User: A lone histidine, in a loop just after a proline, marks this site on a bacterial protein, the putative PIN-family toxin of a toxin-antitoxin system.

Target: MRVVIDTNILVSGSINPHGAPGRVVDAVLTEAVTVLYDDRIIGEYRDVLRRLKFGFNQGDVDALALFIETTGELAAVKGLDVVLPDPDDLAFLEVADAGSADGLVTGNPKHFKPVRGRHRVNIWRPADLLSRLH

Starting minibinder: PPGESEEERRRRLNEYYLRKYGELLEMIQPYLDRRVEFELRELEREGRLDGGARERAEAAKQEYLEEMVDNHARRHDLTPEVKRQLMEQVRR

In silico complex, binder last:
């Protein structure tokens, strides 16, 4: 199972490990899934998770990001002619498309409905991914 | 590097994965410990904490660490010796 993971899943899963996002983090840490990324995505994981407002232990943030970088799959990306509600989300979609991911996992699927253009990436909520493991 | 035999390359890569993944396992253990404590606090808040809850949570953490080593060794074709050393690290 090869997936792209939206940063908010890692945030939510680190805040509450018992919820569905937390179980997605578990699937990453047990290597039940392979995370596809590029430099933009791994950089965003580090930048967002390090923000003081979350109060995460910084060593934990660095360990999670390093784990994903070490165990995941670096994708070579070509751009998509797609406009999303938040342009910062485009990197996730581009990696998922270029890497032929099985899905892009997000708590906010509407963020990946294009304002303009189209894509063929499967957009999954955490529960959708978890139902496909096992 | 050029001129490296297949055996020399495999040995070099296995030594790299042992060091890198061993460091990762050390770094992630405090994170897993904090998740155990979070679970116990949630059980207490819900009135569901019993006398065996910590033991079960620690056993689940240990199983989780061993599964991480198993999957990593399989994914990267690690030698039995490297897998054994990583497994010993998580069993300490």
């Amino acid at each position: 199972m090869r997936v792209v993971i939206d940063t908010n899943i890692l945030v939510s899963g680190s805040i509450n490990p018992h919820g569905a996002p937390g179980r997605v983090v578990d699937a990453v840490l047990t290597e039940a899934v392979t995370v596809l990324y590029d430099d933009r995505i791994i950089g965003e994981y580090r930048d967002v998770l390090r923000r003081l407002k979350f109060g995460f232990n910084q060593g934990d943030v660095d360990a999670l990001a390093l784990f994903i970088e070490t165990t995941g799959e670096l994708a070579a990306v070509k751009g998509l002619d797609v406009v999303l509600p938040d342009p910062d989300d485009l990197a996730f979609l581009e990696v998922a498309d270029a890497g032929s991911a099985d899905g892009l996992v997000t708590g906010n699927p509407k963020h990946f409905k294009p304002v303009r253009g189209r894509h063929r990436v499967n957009i999954w909520r955490p529960a959708d991914l978890l139902s496909r493991l096992h | 590097p050029p001129g490296e035999s297949e055996e020399e390359r495999r040995r070099r890569l296995n030594e790299y994965y042992l060091r890198k993944y061993g460091e990762l396992l050390e770094m992630i253990q405090p994170y897993l410990d904090r998740r155990v404590e979070f679970e116990l606090r949630e059980l207490e808040r819900e009135g569901r904490l019993d006398g065996g809850a910590r033991e079960r949570a620690e056993a689940a953490k240990q199983e989780y660490l061993e599964e991480m080593v198993d999957n990593h060794a399989r994914r990267h074709d690690l030698t039995p010796e490297v897998k054994r050393q990583l497994m010993e690290q998580v069993r300490r």

How are mutations judged?

Expert: Each candidate is compared with the reference, the best design so far. Structures and outcomes alike are computed predictions, not measurements.

User: The starting binder has no reliable pose, so its Glu39, in helix 1, has no known partner. Would it bind better or worse after E39I?

Expert: Worse, the prediction says. With isoleucine the pose remains uncertain, so contacts cannot explain why.

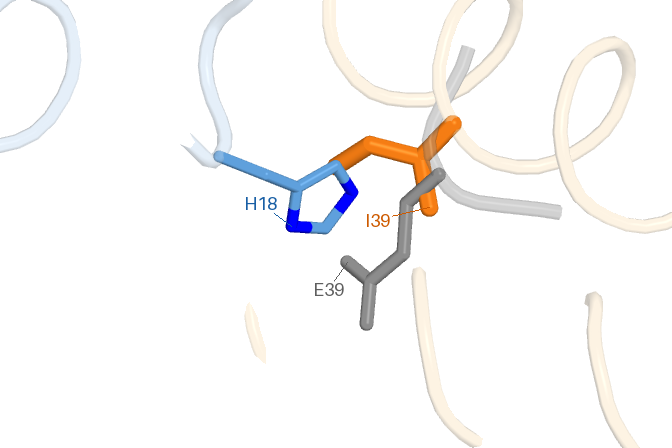
E39I near target His18, with the old side chain gray, the new one orange and target residues blue. Throughout, dashed lines are the polar contacts of just the one model drawn; only those that persist from model to model count as bonds in the text.

User: Binder Leu24, also in helix 1, has no defined contacts either. Is L24M harmful or helpful?

Expert: Harmful, as modelled. There is still no settled pose to interpret.

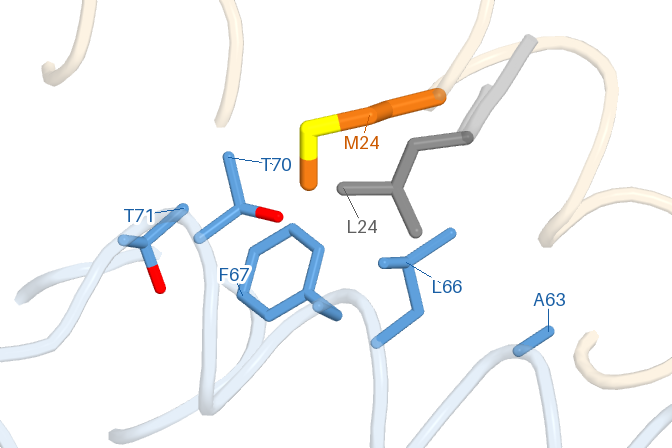
L24M near target Leu66, Phe67 and Thr70.

User: Do K20R and R34H, at two more unplaced helix 1 residues, improve or worsen binding?

Expert: They improve predicted binding, and this becomes the reference. A confident pose appears, with binder Arg20 hydrogen-bonding to target Thr70 and binder His34 resting on target Phe56. Either mutation could be responsible.

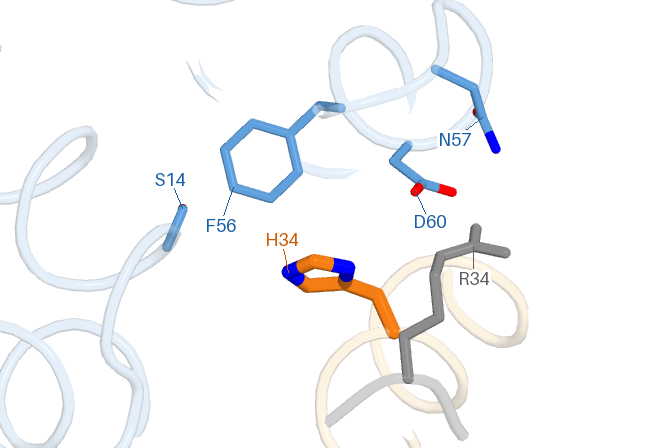
R34H with target Ser14, Phe56 and Asp60.

User: Binder Leu24 now lies against target Leu66, Phe67 and Thr70, and binder Ile28 against target Leu29 and Ala63. Does affinity rise with L24M and I28V?

Expert: No, predicted affinity drops. Methionine keeps only Phe67, valine just grazes Leu29, and binder Met68 leaves target Thr30. Thinner hydrophobic packing may be the cost.

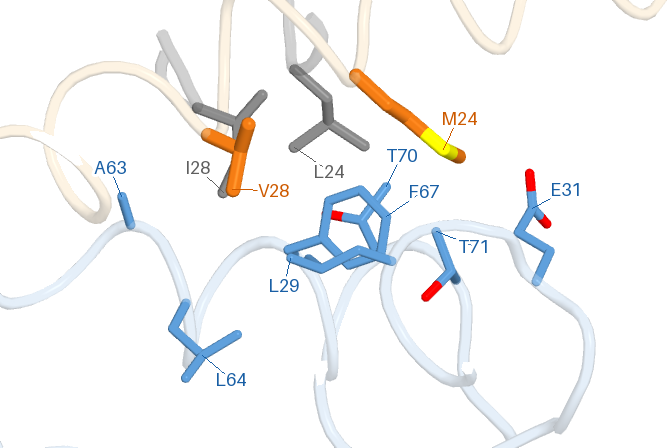
L24M and I28V with target Leu29, Ala63, Phe67 and Thr70.

User: In helix 1, binder Tyr31 hydrogen-bonds to target Ser14 and touches Val25, Leu29 and Leu64. Binder Arg35 meets target Pro17 and forms a salt bridge with Asp26. Better or worse after Y31L and R35Q?

Expert: Much worse in the prediction, with no dependable pose. An aromatic ring and a charge pair go together, so either loss could matter.

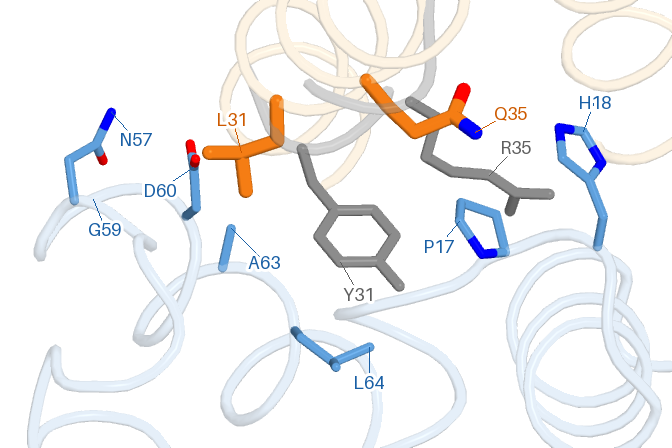
Y31L and R35Q laid onto the reference pose, near target Pro17, Asp60 and Leu64.

User: Binder Glu67, in helix 2, leans on target Thr30. Is E67Y, together with Y31H at that same tyrosine, harmful or helpful?

Expert: Very harmful, by the prediction, and the pose becomes uncertain. Histidine may be too small and polar for the tyrosine's hydrophobic surroundings, though the bulk added in helix 2 could also hurt.

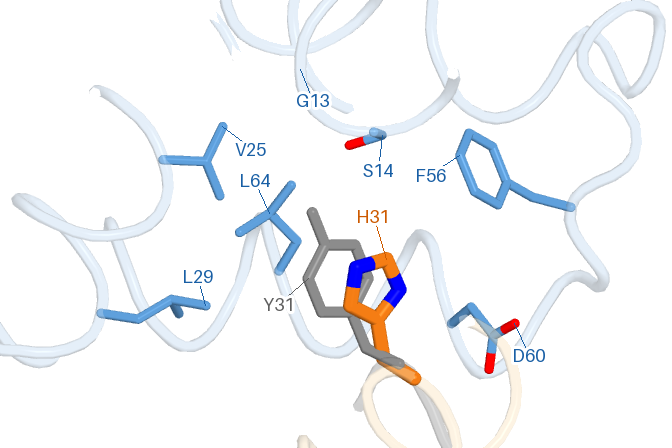
Y31H laid onto the reference pose, among target Ser14, Val25, Leu29 and Leu64.

User: Binder Leu32 only brushes target Leu29, while binder His76, in helix 2, hydrogen-bonds to target Glu31. Do L32F and H76S improve or worsen binding?

Expert: They sharply worsen predicted binding, leaving no clear pose. Phenylalanine might crowd its neighbors, or serine might fall short of the glutamate.

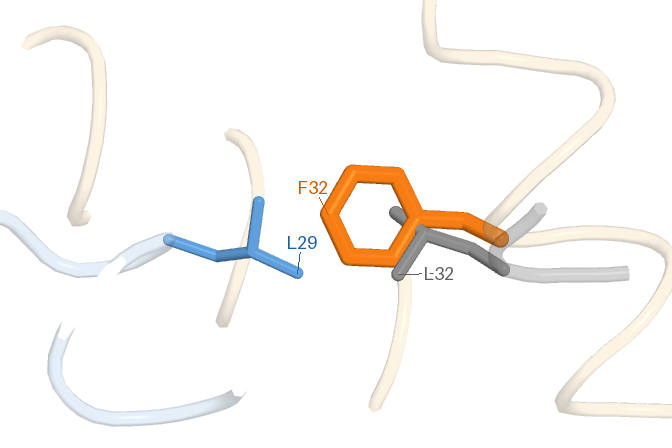
L32F beside target Leu29.

User: Binder Met27, in helix 1, rests on target Leu66. Does M27A raise affinity?

Expert: Yes, predicted affinity improves, making this the reference. Alanine only skims target Ala63 and Leu66, and binder Tyr31 loses its Ser14 hydrogen bond and Leu64 contact. The contacts don't explain the gain; perhaps a small side chain lets the helices fit together more easily.

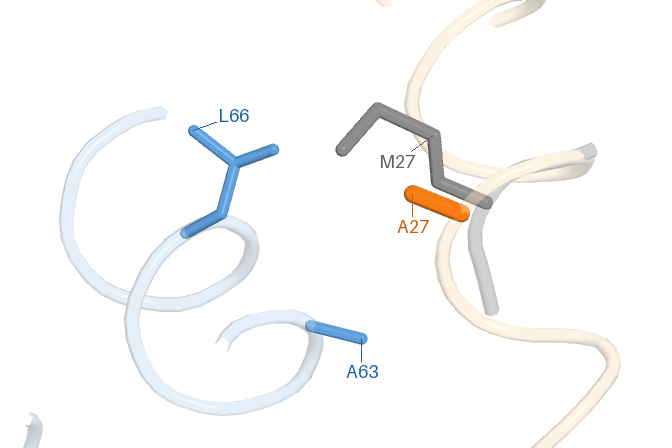
M27A opposite target Ala63 and Leu66.

User: Binder Phe38, in helix 1, covers the target loop of Asn16, Pro17 and His18. Binder Met68, in helix 2, meets target Leu29 and Phe67. Better or worse with F38Y and M68Y?

Expert: Far worse, as computed, with no reliable pose. Both add a hydroxyl, and a rigid ring may not fit where flexible methionine does, but their effects cannot be separated.

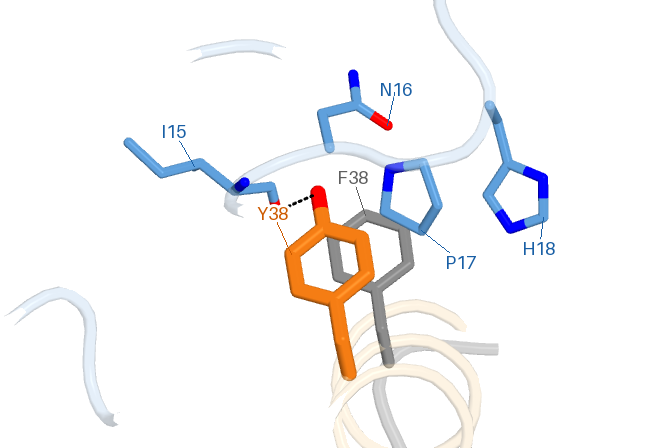
F38Y by target Asn16, Pro17 and His18.

User: Binder His34 now hydrogen-bonds to the backbone of target Ser14 and touches Phe54. Is H34S, with M68Q at that methionine, harmful or helpful?

Expert: Strongly harmful in the model, which no longer settles on a pose. Serine gives up the ring, and glutamine brings a polar amide to a hydrophobic patch. Either is a plausible cause.

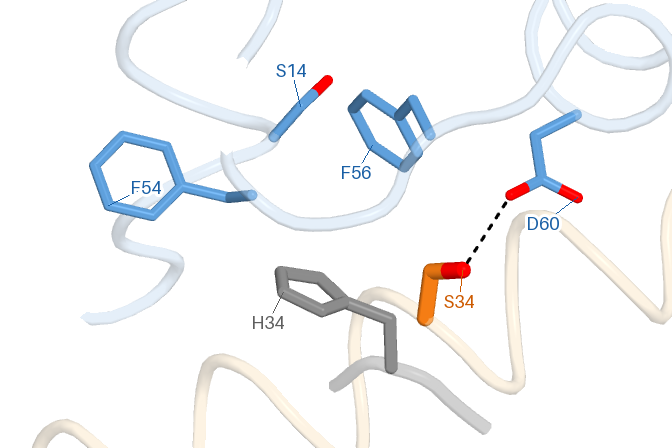
H34S near target Ser14, Phe54 and Phe56.

User: Binder Ile28 still sits on target Leu29 and Ala63, and binder Asn71, in helix 2, hydrogen-bonds to the backbone of target Thr30. Do I28A and N71Q improve or worsen binding?

Expert: They greatly worsen predicted binding, and the pose is no longer trustworthy. Alanine may leave a gap, while the longer glutamine may misplace its amide.

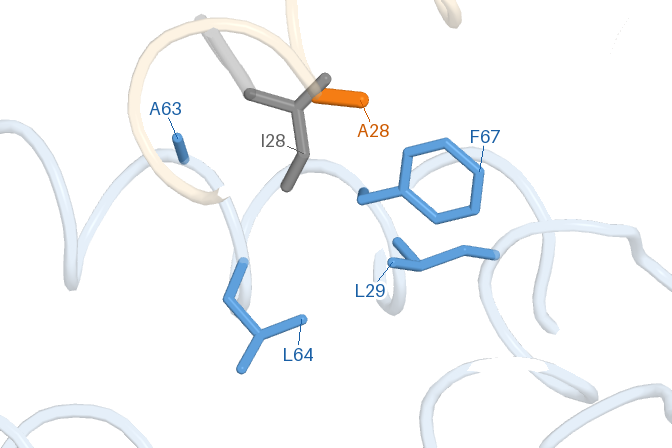
I28A with target Leu29, Ala63 and Phe67.

User: Binder Pro30, in helix 1, touches target Asp60. Does affinity improve with P30R?

Expert: No, predicted affinity falls steeply, although arginine forms a salt bridge with Asp60. Binder Tyr31 regains its Ser14 hydrogen bond but leaves target Val25 and Leu29, and binder His34 loses its backbone bond. Proline may shape the helix in a way that a new charge pair cannot make up for.

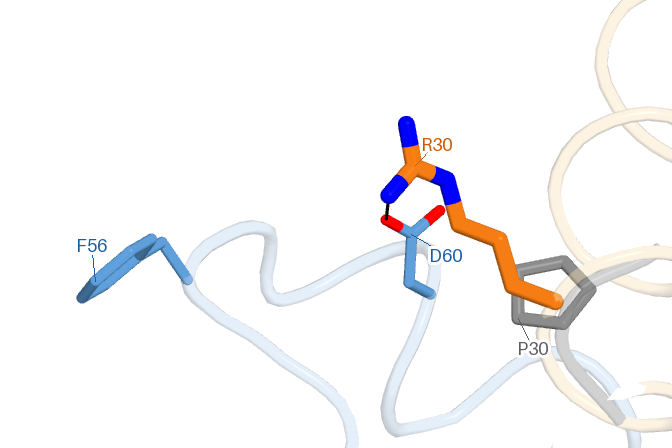
P30R with target Phe56 and Asp60.

User: Binder Leu24 contacts target Leu66, Phe67 and Thr70, whereas binder Glu88, in helix 3, has no steady partner. Better or worse after L24A and E88D?

Expert: Much better, the prediction says, so this is the new reference. Alanine keeps Phe67 and Thr70, and binder Tyr21 reaches target Thr71. Binder Tyr31 recovers its Ser14 hydrogen bond and Leu64 contact while leaving Leu29, and binder His34 loses its backbone bond. Asp88 stays off the interface, so a closer fit around alanine is the likelier cause, though neither mutation is tested alone.

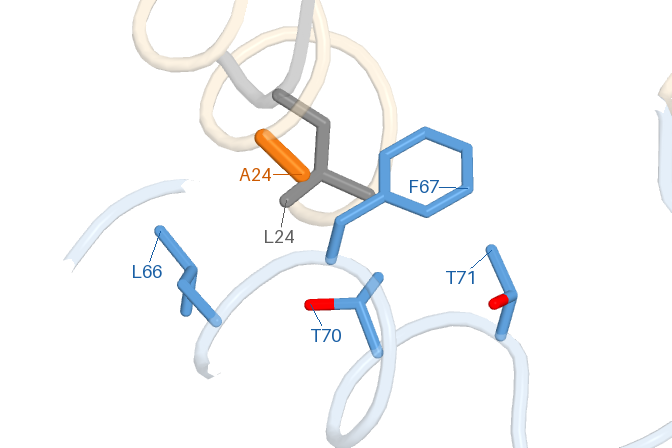
L24A facing target Leu66, Phe67, Thr70 and Thr71.

User: Binder Tyr31 now touches target Phe56 as well as Ser14 and Leu64. Binder Tyr64, in helix 2, hydrogen-bonds to target Asp26 and lies across Leu29 and Thr30. Are Y31F and Y64F harmful or helpful?

Expert: Neither; roughly neutral in the prediction, so the reference stays. Both hydrogen bonds go, and binder His34 slips off target Gly55 and Phe56. Yet binder Phe31 packs against target Ser14, Val25 and Leu64, and binder Phe64 keeps the tyrosine's neighbors. The rings seem to matter more than the hydroxyls.

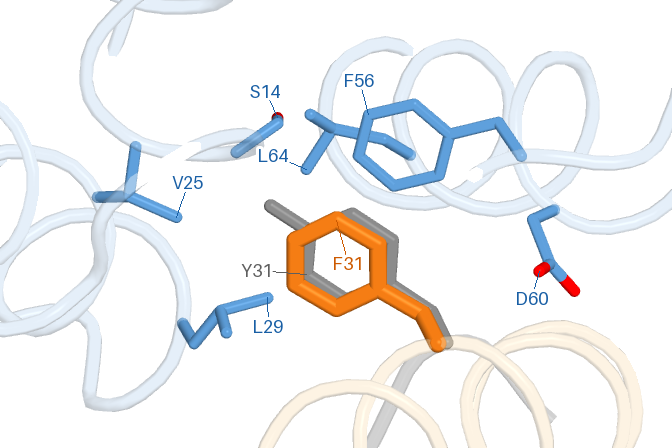
Y31F among target Ser14, Val25, Phe56 and Leu64.

User: Does Y64A, at the binder tyrosine spanning target Asp26, Leu29 and Thr30, improve or worsen binding?

Expert: It worsens predicted binding substantially. Alanine makes no lasting contact, binder Tyr31 shifts from target Phe56 toward Asp60, and binder Phe38 leaves target His18. Since phenylalanine is tolerated, the missing ring is the probable cause.

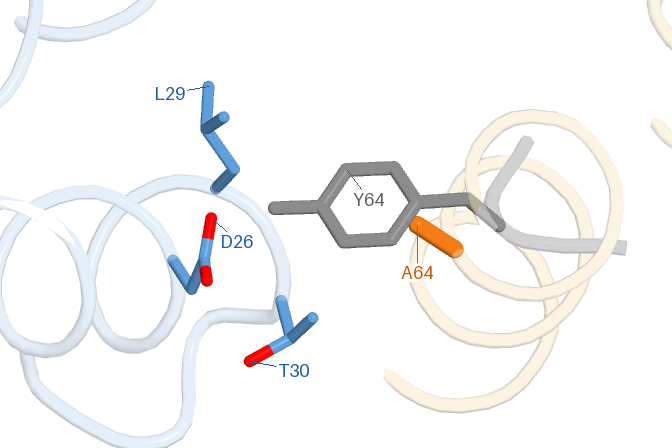
Y64A opposite target Asp26, Leu29 and Thr30.

User: Binder Glu23, in helix 1, has no regular target contact. Does affinity rise with E23K plus Y64F, at the tyrosine bonded to target Asp26?

Expert: No, predicted affinity is steady, and the reference stands. Lysine finds no partner either, while phenylalanine again covers target Asp26, Leu29 and Thr30. That hydroxyl looks dispensable.

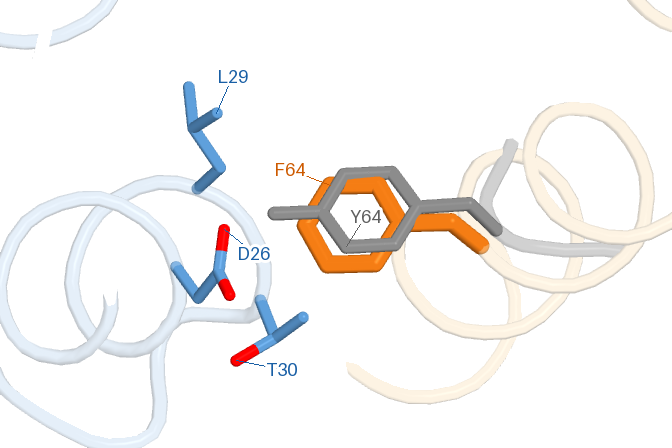
Y64F with target Asp26, Leu29 and Thr30.

User: Binder Arg75, in helix 2, forms a salt bridge with target Glu31 and hydrogen-bonds to Thr34 and the Thr71 backbone. Better or worse after R75N and Y31W, at the tyrosine by target Ser14, Phe56 and Leu64?

Expert: Worse, as predicted. Tryptophan keeps Ser14 and Leu64 but loses the hydrogen bond and Phe56, and asparagine hardly reaches Glu31. Losing arginine's polar network may hurt, as may the larger ring.

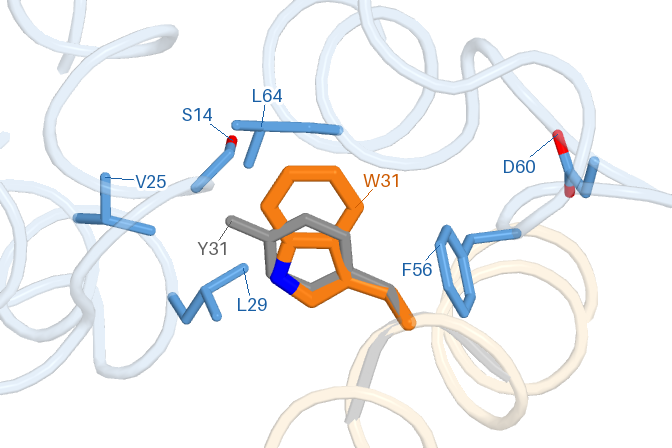
Y31W among target Ser14, Phe56 and Leu64.

User: Which design is best overall?

Expert: The one carrying K20R, R34H, M27A, L24A and E88D, which is predicted to bind far better than the start, with a confident interface.

Final sequence: PPGESEEERRRRLNEYYLRRYGEALEAIQPYLDHRVEFELRELEREGRLDGGARERAEAAKQEYLEEMVDNHARRHDLTPEVKRQLMDQVRR

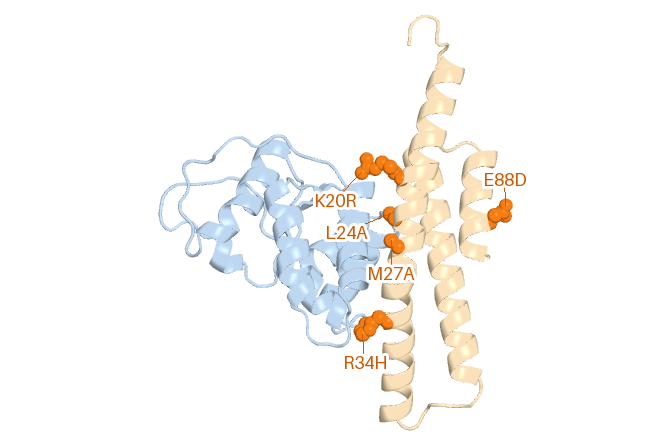
The whole final complex, with the target pale blue, the binder pale orange and side chains that differ from the start as orange spheres.

User: What does this target want from a binder?

Expert: The predictions favor two helices with small side chains at binder positions 24 and 27, facing the target helix that bears Phe67, and hydrophobic Ile28 and Met68 against target Leu29. Binder positions 31 and 64 suit tyrosine or phenylalanine, the first by target Ser14 and Leu64, the second over target Asp26, Leu29 and Thr30. Binder His34 and Phe38 cover the target loops at Phe56 and Pro17.

Among polar contacts, they favor keeping binder Arg35 with target Asp26, binder Glu39 with target His18, binder Asn71 with the target Thr30 backbone, and binder His72 and Arg75 with target Glu31. Much of this rests on paired mutations or modelled contacts alone.

The clearest things to avoid are removing the ring at binder position 64 and replacing binder Pro30 with arginine. More tentatively, avoid methionine at 24, a smaller residue at 28, leucine or histidine at 31, and tyrosine or glutamine at 68.